# Side-chain replacements in a nanobody against a DUF1499 protein

A phenylalanine, set in a loop among serines and aliphatic side chains, was the most distinctive residue of the site studied on a DUF1499 domain-containing protein from Gammaproteobacteria. All structures and outcomes below are a model's predictions, plausible but untested by experiment.

Target sequence: MGILAGRRPKYLGARDGKLAPCSWKPNCVSSQSEGRHFIKPMQFNYEPSVAWAKLKAILGSMPGVNIVANDGFYLHAECSSSVLGFVDDLELLLIPEEKICHIRSAARLGLSDLGVNRKRANFIRQRFDQ

Starting nanobody: EVQLVESGGGLVQPGRSLTLSCAASGFTISTYAMGWYRQAPGKQRELVAAIIGGDPYYADSVKGRFTISRDNAKNSIYLQMNSLRPEDTALYYCAADNPLEMGLYYWGQGTQVTVSS

The predicted pose of the binder on its target:
């Protein structure tokens, strides 16, 4: 693990249907946040297990994304840059009763992420909606 | 053609300073994470400093002595190296990393820094 990976945050995970909130830093997006951190969740109208399998397939196609926890309809992936080794944490939480999958994507280090976490979340949602 | 070209290396005495430059051509650094690596003879390449946006990061061995900076208008990054020590002797490489596109990264050819009496 390189010095730019940071430490895996202890606050990650799902608790009572919620992912961790974003801090004030402009390096986090979440479908459960408001304002500048907000990103649309994935919505679907078919079986939750099918939606979940599709999301896992999308993540499996993305370079640098490594799923490190997968428990029920919750997953945590680490998203690494190719050379410098910066790590973002991506989380998905699918709520089967609501037919929604929530997403949180955040950098471990720094204030700015060059817009990467928003772009990643949008890419996943756009691929999911296809 | 994409290139990263380092300059500013040389032979200096311990305690002195050098400034390394890395000029990019063929792409715009503003959307890349940028950094400096070094490799001493017989050792593995190690990260020295990185910058993403305006946020710098340093290896513990250089904190307080080295400063990385970015000038997007000149499409360049710099490494100010103060209080140089013999253990800083290495070939210094510039690197660029696009966090959204795996495999879209670039290395420079390196510039030698030698710190010796």
């Amino acid at each position: 693990m390189g010095i730019l990976a940071g430490r895996r945050p202890k606050y990650l995970g799902a608790r009572d249907g919620k992912l961790a909130p974003c801090s004030w830093k402009p390096n986090c997006v979440s479908s459960q946040s408001e304002g500048r951190h907000f990103i649309k969740p994935m919505q679907f109208n078919y079986e939750p297990s099918v939606a979940w399998a599709k999301l896992k397939a999308i993540l499996g196609s993305m370079p640098g994304v490594n799923i490190v926890a997968n428990d029920g309809f919750y997953l945590h992936a680490e998203c690494s840059s190719s050379v410098l080794g910066f790590v973002d944490d991506l989380e998905l939480l699918l709520i089967p009763e609501e037919k929604i999958c929530h997403i949180r994507s955040a950098a471990r280090l720094g204030l700015s992420d060059l817009g990467v976490n928003r772009k990643r979340a949008n890419f996943i949602r756009q691929r999911f909606d296809q | 053609e994409v290139q990263l070209v380092e300059s500013g290396g040389g032979l200096v005495q311990p305690g002195r300073s050098l400034t390394l430059s890395c000029a990019a051509s063929g792409f715009t650094i503003s959307t890349y994470a940028m950094g400096w690596y070094r490799q001493a003879p017989g050792k593995q390449r190690e990260l020295v400093a990185a910058i993403i946006g305006g946020d710098p990061y340093y290896a513990d061995s250089v904190k307080g002595r080295f400063t990385i900076s970015r000038d997007n208008a000149k499409n360049s990054i710099y490494l100010q190296m103060n209080s140089l020590r013999p253990e800083d002797t290495a070939l210094y490489y510039c690197a660029a990393d696009n966090p959204l596109e795996m495999g879209l990264y670039y290395w420079g050819q390196g510039t030698q820094v030698t710190v010796s009496s």

Residues were numbered sequentially along each chain, without an antibody numbering scheme. Each variant was built on the running best and compared with it.

## The CDR1 and CDR2 face

The first variant, Y57F in CDR2 with E101A in CDR3, was predicted to bind better than the starting design and became the running best. The starting nanobody could not be placed reliably on the target, whereas the new Phe57 rested against target Leu4, Phe86 and Leu109. Binder Ala101 made no lasting contact. A ring without a hydroxyl plausibly suited this nonpolar patch, although removing the glutamate's charge may also have mattered.

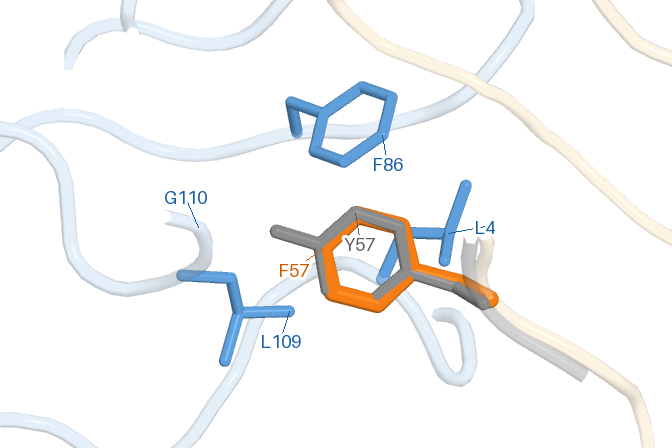
Y57F near target Leu4, Phe86, Leu109 and Gly110, with the old side chain in gray, the new one in orange and target residues in blue. In every panel, a dashed line is a polar contact in that particular model; some don't hold up in repeat predictions, and the text doesn't count them.

Y32A and G35E in CDR1, combined with A59S in CDR2, were strongly disfavored by the calculation. The original residues had only grazed target Leu114, Leu84 and Ile3, respectively, yet the variant had no well-defined binding mode. A charged glutamate crowded against target Leu84 was one likely cause, though the three effects could not be separated.

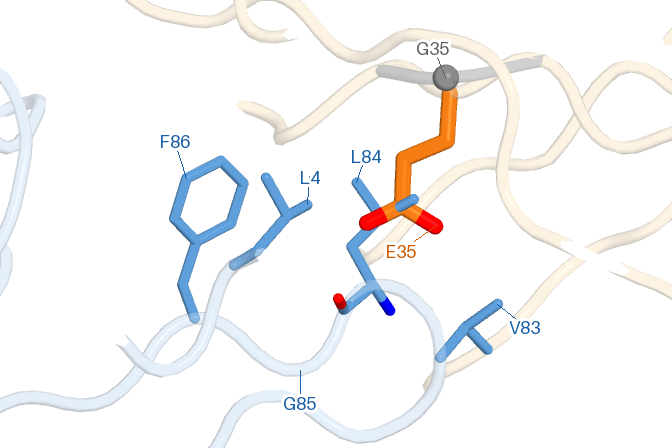
G35E, superimposed on the earlier design's pose, near target Leu4, Val83, Leu84 and Phe86.

## CDR3 and the target's Ser81–Leu84 loop

M102Y in CDR3 was expected to make little difference and was not kept. Binder Met102 had brushed target Pro63, and the tyrosine brushed both Pro63 and Phe123 of the target. The larger ring thus found no firm packing in this setting.

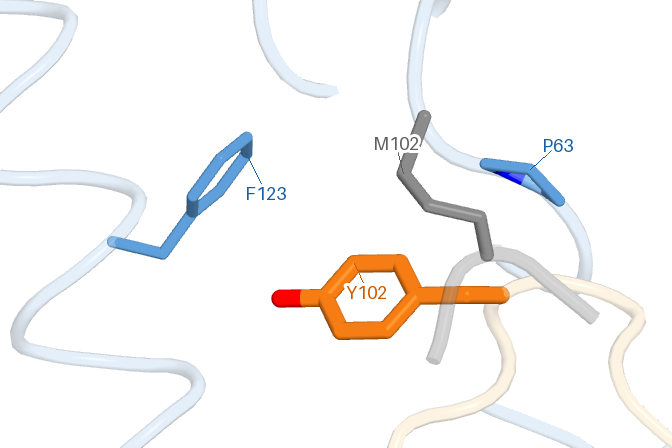
M102Y beside target Pro63 and Phe123.

Combining A95L, D97E and M102Y in CDR3 was predicted to stabilize the complex greatly, and all three were carried forward. Binder Leu95 packed against target Val83 and Leu84, where alanine had scarcely reached Val83. Like the aspartate before it, binder Glu97 hydrogen-bonded to target Ser81 and the backbone of Ser82, Val83 and Leu84. It added a bond to the Ser82 side chain, while its packing narrowed to Val83. Binder Tyr102 now lay against target Pro63, Gly64, Ser81 and Ser82.

Elsewhere, binder Ala33, Tyr37 and Ala50 lost their packing with target Phe86, Val83 and Leu4, respectively. Because M102Y alone had been neutral, the gain probably required one or both of the longer side chains at 95 and 97, which may have reseated CDR3 on the loop.

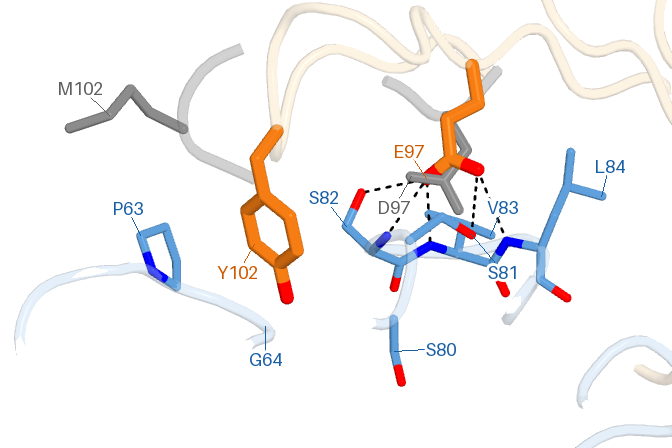
D97E and M102Y with target Pro63, Gly64 and Ser80 through Leu84.

With Y102H, the design performed about as well in silico as the running best, which retained its tyrosine. Histidine covered the same target residues, Pro63, Gly64, Ser81 and Ser82, and hydrogen-bonded to Ser82 and the Ser80 backbone. Binder Glu97 lost its bond to the target Ser82 side chain, although it and binder Tyr105 now packed there, and binder Phe57 lost its packing with target Phe86. The gains and losses appeared to cancel.

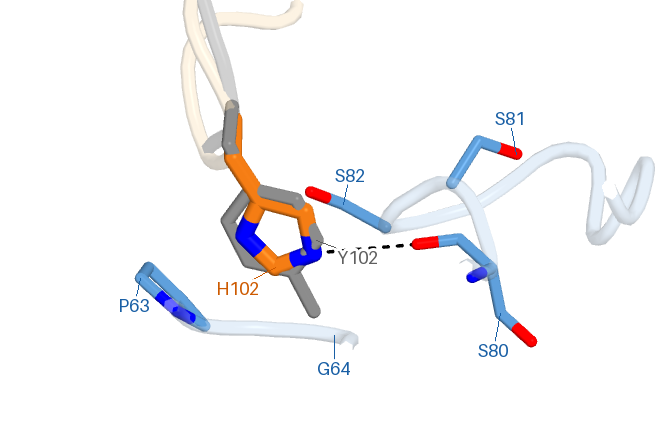
Y102H among target Pro63, Gly64, Ser80, Ser81 and Ser82.

The CDR3 variant L95K, G103L and Y105F was predicted to bind far worse. Binder Leu95 had covered target Val83 and Leu84, the backbone of binder Gly103 had hydrogen-bonded to target Ser82, and binder Tyr105 had leaned on target Val83. No dependable arrangement of the complex remained. Burying a lysine's charge against aliphatic side chains would be costly, but the other replacements may have contributed.

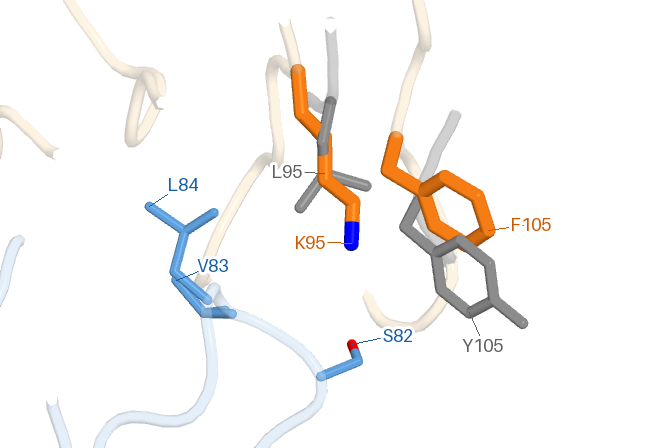
L95K and Y105F near target Ser82, Val83 and Leu84.

G35M, alone in CDR1, was expected to hurt severely. Binder Gly35 had made no persistent target contact, yet with methionine the nanobody could no longer be positioned with confidence. Together with the earlier variant containing G35E, this suggested that there was no room here for a long side chain, charged or not.

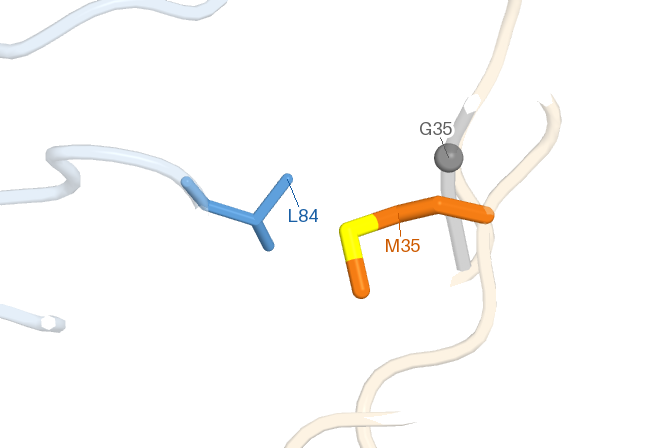
G35M next to target Leu84.

The calculation heavily disfavored E97I, G103N and Y105V together in CDR3. The variant had no settled position on the target. Isoleucine could not reproduce the hydrogen bonds from binder Glu97 to the target's Ser81–Leu84 loop, a likely source of the loss. However, binder Gly103 had also bonded to target Ser82 and binder Tyr105 had packed against target Val83, so no single replacement could be blamed.

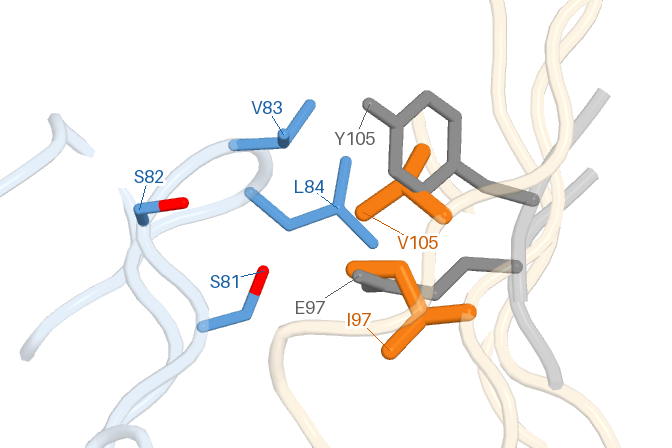
E97I and Y105V along target Ser81, Ser82, Val83 and Leu84.

## CDR1 and the flanks of the site

The CDR1 replacement I29V outperformed the running best in silico and was carried forward. Neither isoleucine nor valine was in steady contact with the target, so the contacts did not explain the gain. An indirect effect on the shape of CDR1 was possible.

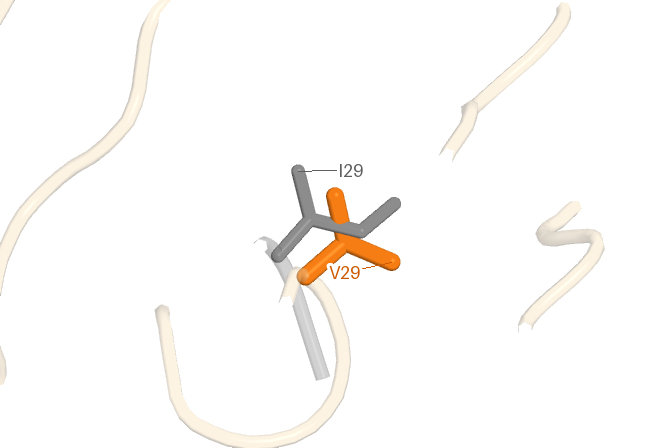
I29V, with no target residue near enough to be drawn.

L95A, L100G and A101G in CDR3 were predicted to destabilize the complex substantially. Binder Leu100 had packed against the target's helical residues Val116 and Lys119 and bonded to Lys119 through its backbone, whereas glycine only skimmed Val116. Binder Ala95 reduced the packing on target Val83 and Leu84 to a light touch on Val83, and binder Gly101 just reached target Ser82.

Binder Glu97 and Tyr105 gained packing on the target serines, but Glu97 lost its bond to the Ser82 side chain, and binder Tyr102 drew away from target Gly64 and Ser82. Lost nonpolar surface and a more flexible CDR3 were both plausible causes.

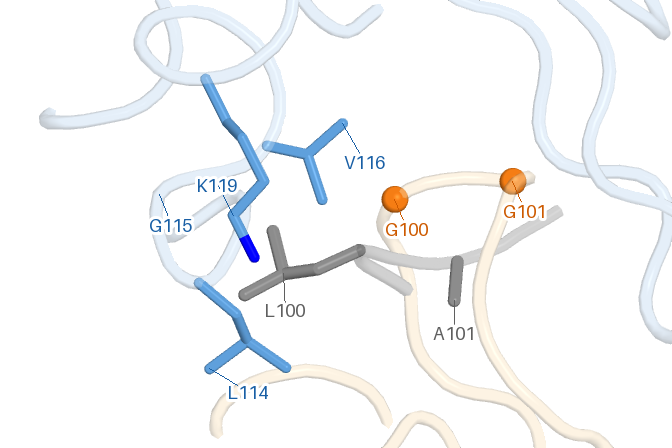
L100G and A101G near target Leu114, Gly115, Val116 and Lys119.

Y102N in CDR3 was predicted to bind worse. Asparagine packed against target Pro63 and bonded to its backbone, but gave up the tyrosine's coverage of target Gly64, Ser81 and Ser82. Binder Tyr105 gained packing on target Ser82, while binder Glu97 lost its bond to that side chain. The same two shifts had accompanied the neutral Y102H, so the missing ring was the likelier explanation.

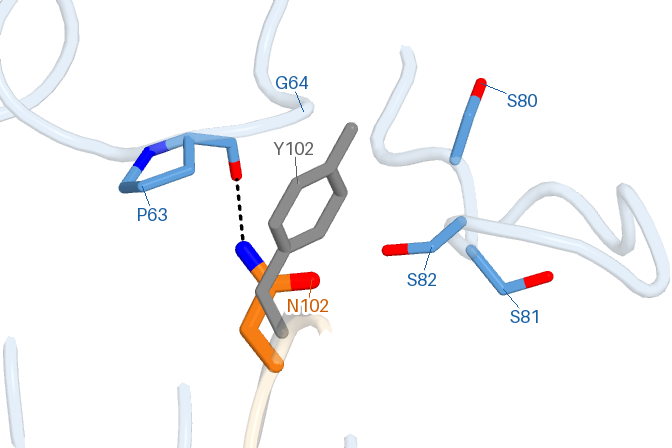
Y102N with target Pro63, Gly64, Ser80, Ser81 and Ser82.

F57R and Y58R in CDR2, with L100I in CDR3, underperformed in silico by a wide margin. Binder Arg57 still reached target Leu4 and Leu109 but not Phe86, and position 58 stayed in marginal contact with target Ile3. Binder Ile100 kept its packing on target Lys119, losing the backbone bond and the contact with target Val116.

Binder Ala33, Leu47 and Ala50 gained nonpolar contacts, while binder Asp55 lost its bond to the target Leu111 backbone and binder Trp107 left target Val83. Positive charges beside a hydrophobic patch probably fitted poorly, though the reduced helix contact may have shared responsibility.

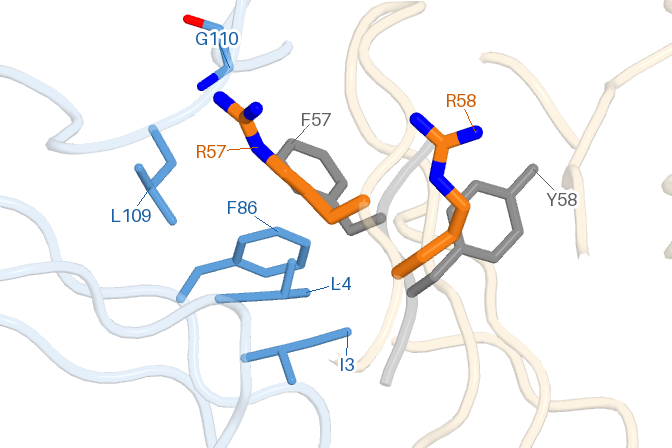
F57R and Y58R near target Ile3, Leu4, Phe86, Leu109 and Gly110.

The calculation was essentially indifferent to S30G in CDR1, and serine was retained. Both residues made only glancing contact with target Leu114, suggesting that the hydroxyl contributed little.

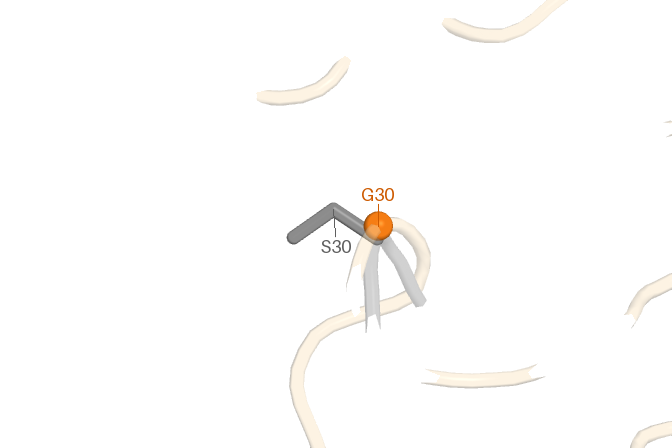
S30G, with no target residue close enough to appear.

## Around target Ser82, Val83 and Phe86

On its own, Y105L in CDR3 was expected to hurt considerably. Leucine packed against target Val83 as tyrosine had, so the local contact did not explain the result. Binder Tyr37 shifted its packing from target Leu84 to Val83, and binder Leu100 lost its backbone bond to target Lys119. Binder Asp55 gained a bond to the target Ser112 backbone, and binder Glu97 gained packing on target Ser81. These scattered changes suggested that the tyrosine helped set the nanobody's orientation.

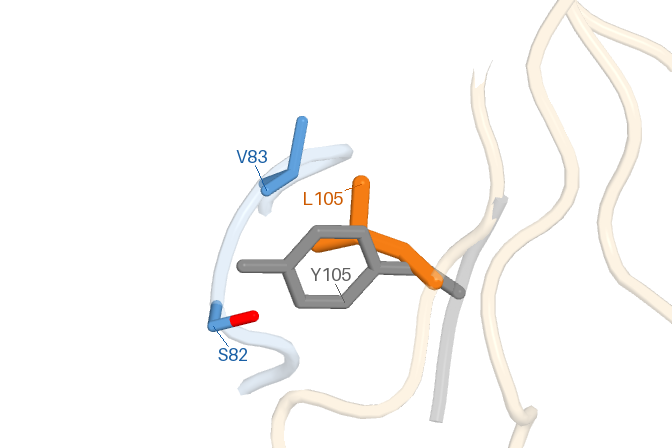
Y105L beside target Ser82 and Val83.

Pairing A59G in CDR2 with G103L in CDR3 was disfavored by the calculation. Binder position 59 still grazed target Ile3, and binder Leu103 preserved the backbone bond to target Ser82. Binder Tyr37, Glu97 and Tyr105 gained packing on target Val83, Ser81 and Ser82, respectively, while Glu97 lost its bond to the Ser82 side chain. The contacts offered no clear cause, although adding one glycine and removing another could have altered backbone preferences.

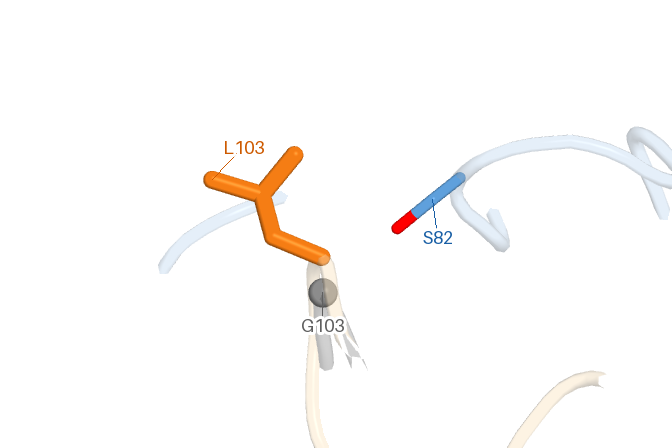
G103L next to target Ser82.

A33L in CDR1 left predicted binding about the same and was not adopted. Alanine had lightly touched target Leu84 and Leu114, whereas leucine packed against target Leu84 and Phe86. Binder Glu97 gained packing on target Ser81 and Ser82 but lost its hydrogen bond to Ser81, which may have offset the added nonpolar contact.

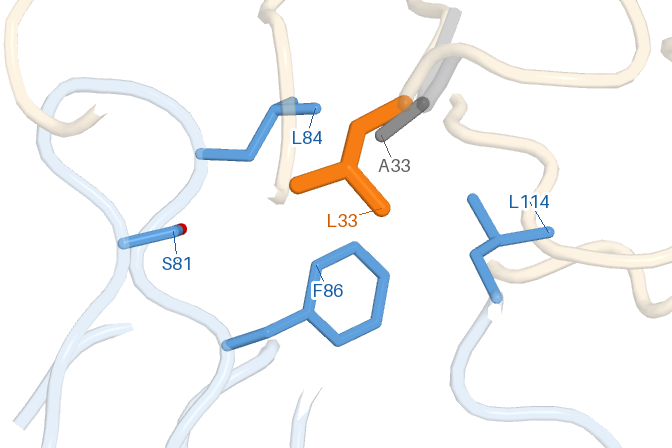
A33L among target Ser81, Leu84, Phe86 and Leu114.

I52N in CDR2, with E97P and Y102F in CDR3, was predicted to destabilize the complex severely. No reliable binding geometry emerged. Binder Ile52 had rested on target Phe86 and Leu114, a poor setting for a polar amide. Proline lacked the carboxylate with which binder Glu97 had held the target loop, and phenylalanine removed the hydroxyl from the ring lying over target Pro63, Gly64, Ser81 and Ser82. E97P was a plausible main cause but was not tested alone.

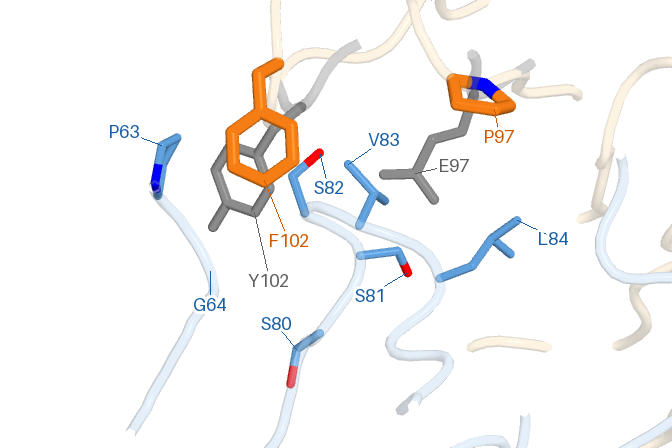
Y102F and E97P, superimposed on the earlier design's pose, with target Pro63, Gly64 and Ser80 through Leu84.

## The whole interface

The best design overall carried I29V, Y57F, A95L, D97E, E101A and M102Y. It was predicted to bind far better than the start, with a confidently modelled interface.

Final nanobody: EVQLVESGGGLVQPGRSLTLSCAASGFTVSTYAMGWYRQAPGKQRELVAAIIGGDPFYADSVKGRFTISRDNAKNSIYLQMNSLRPEDTALYYCLAENPLAYGLYYWGQGTQVTVSS

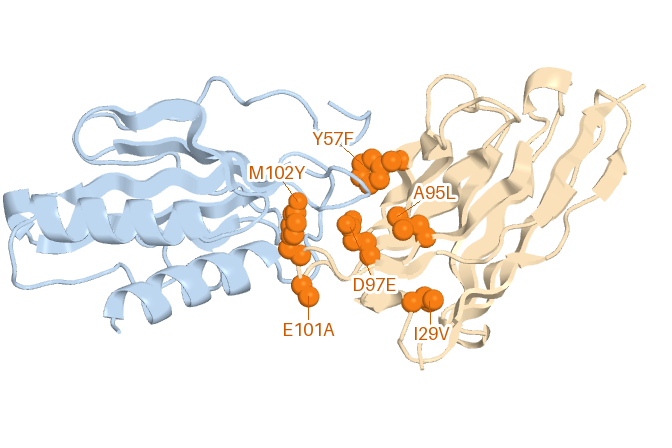
The final complex, with the target in pale blue, the binder in pale orange and side chains that differ from the start as orange spheres.

The predictions favored a binder that met the target's Ser81–Leu84 loop with a carboxylate surrounded by nonpolar and aromatic side chains. Binder Glu97 bonded to the loop's serines and backbone, supported by the Gly103 backbone, while binder Leu95, Tyr37, Tyr105 and Trp107 enclosed target Val83 and Leu84. Tyrosine was strongly preferred to leucine at binder position 105. At 102, a ring, either tyrosine or histidine, was preferred to asparagine for spanning target Pro63, Gly64 and the serines.

On the flanks, the favored design was largely hydrophobic. Binder Leu47, Ile52 and Phe57 covered target Ile3, Leu4, Phe86, Leu109 and Leu114, with binder Asp55 bonding to the target Leu111 backbone. Binder Pro99 and Leu100 extended the interface to target Val116 and Lys119.

The predictions argued against long side chains at binder position 35. Less directly, because the replacements came in groups, they disfavored positive charge at 57, 58 or 95, a polar residue at 52, loss of the acid at 97, small residues at 95 and 100, and larger residues in place of Gly103. Extra contacts alone, as with Y102H and A33L, did not ensure better predicted binding.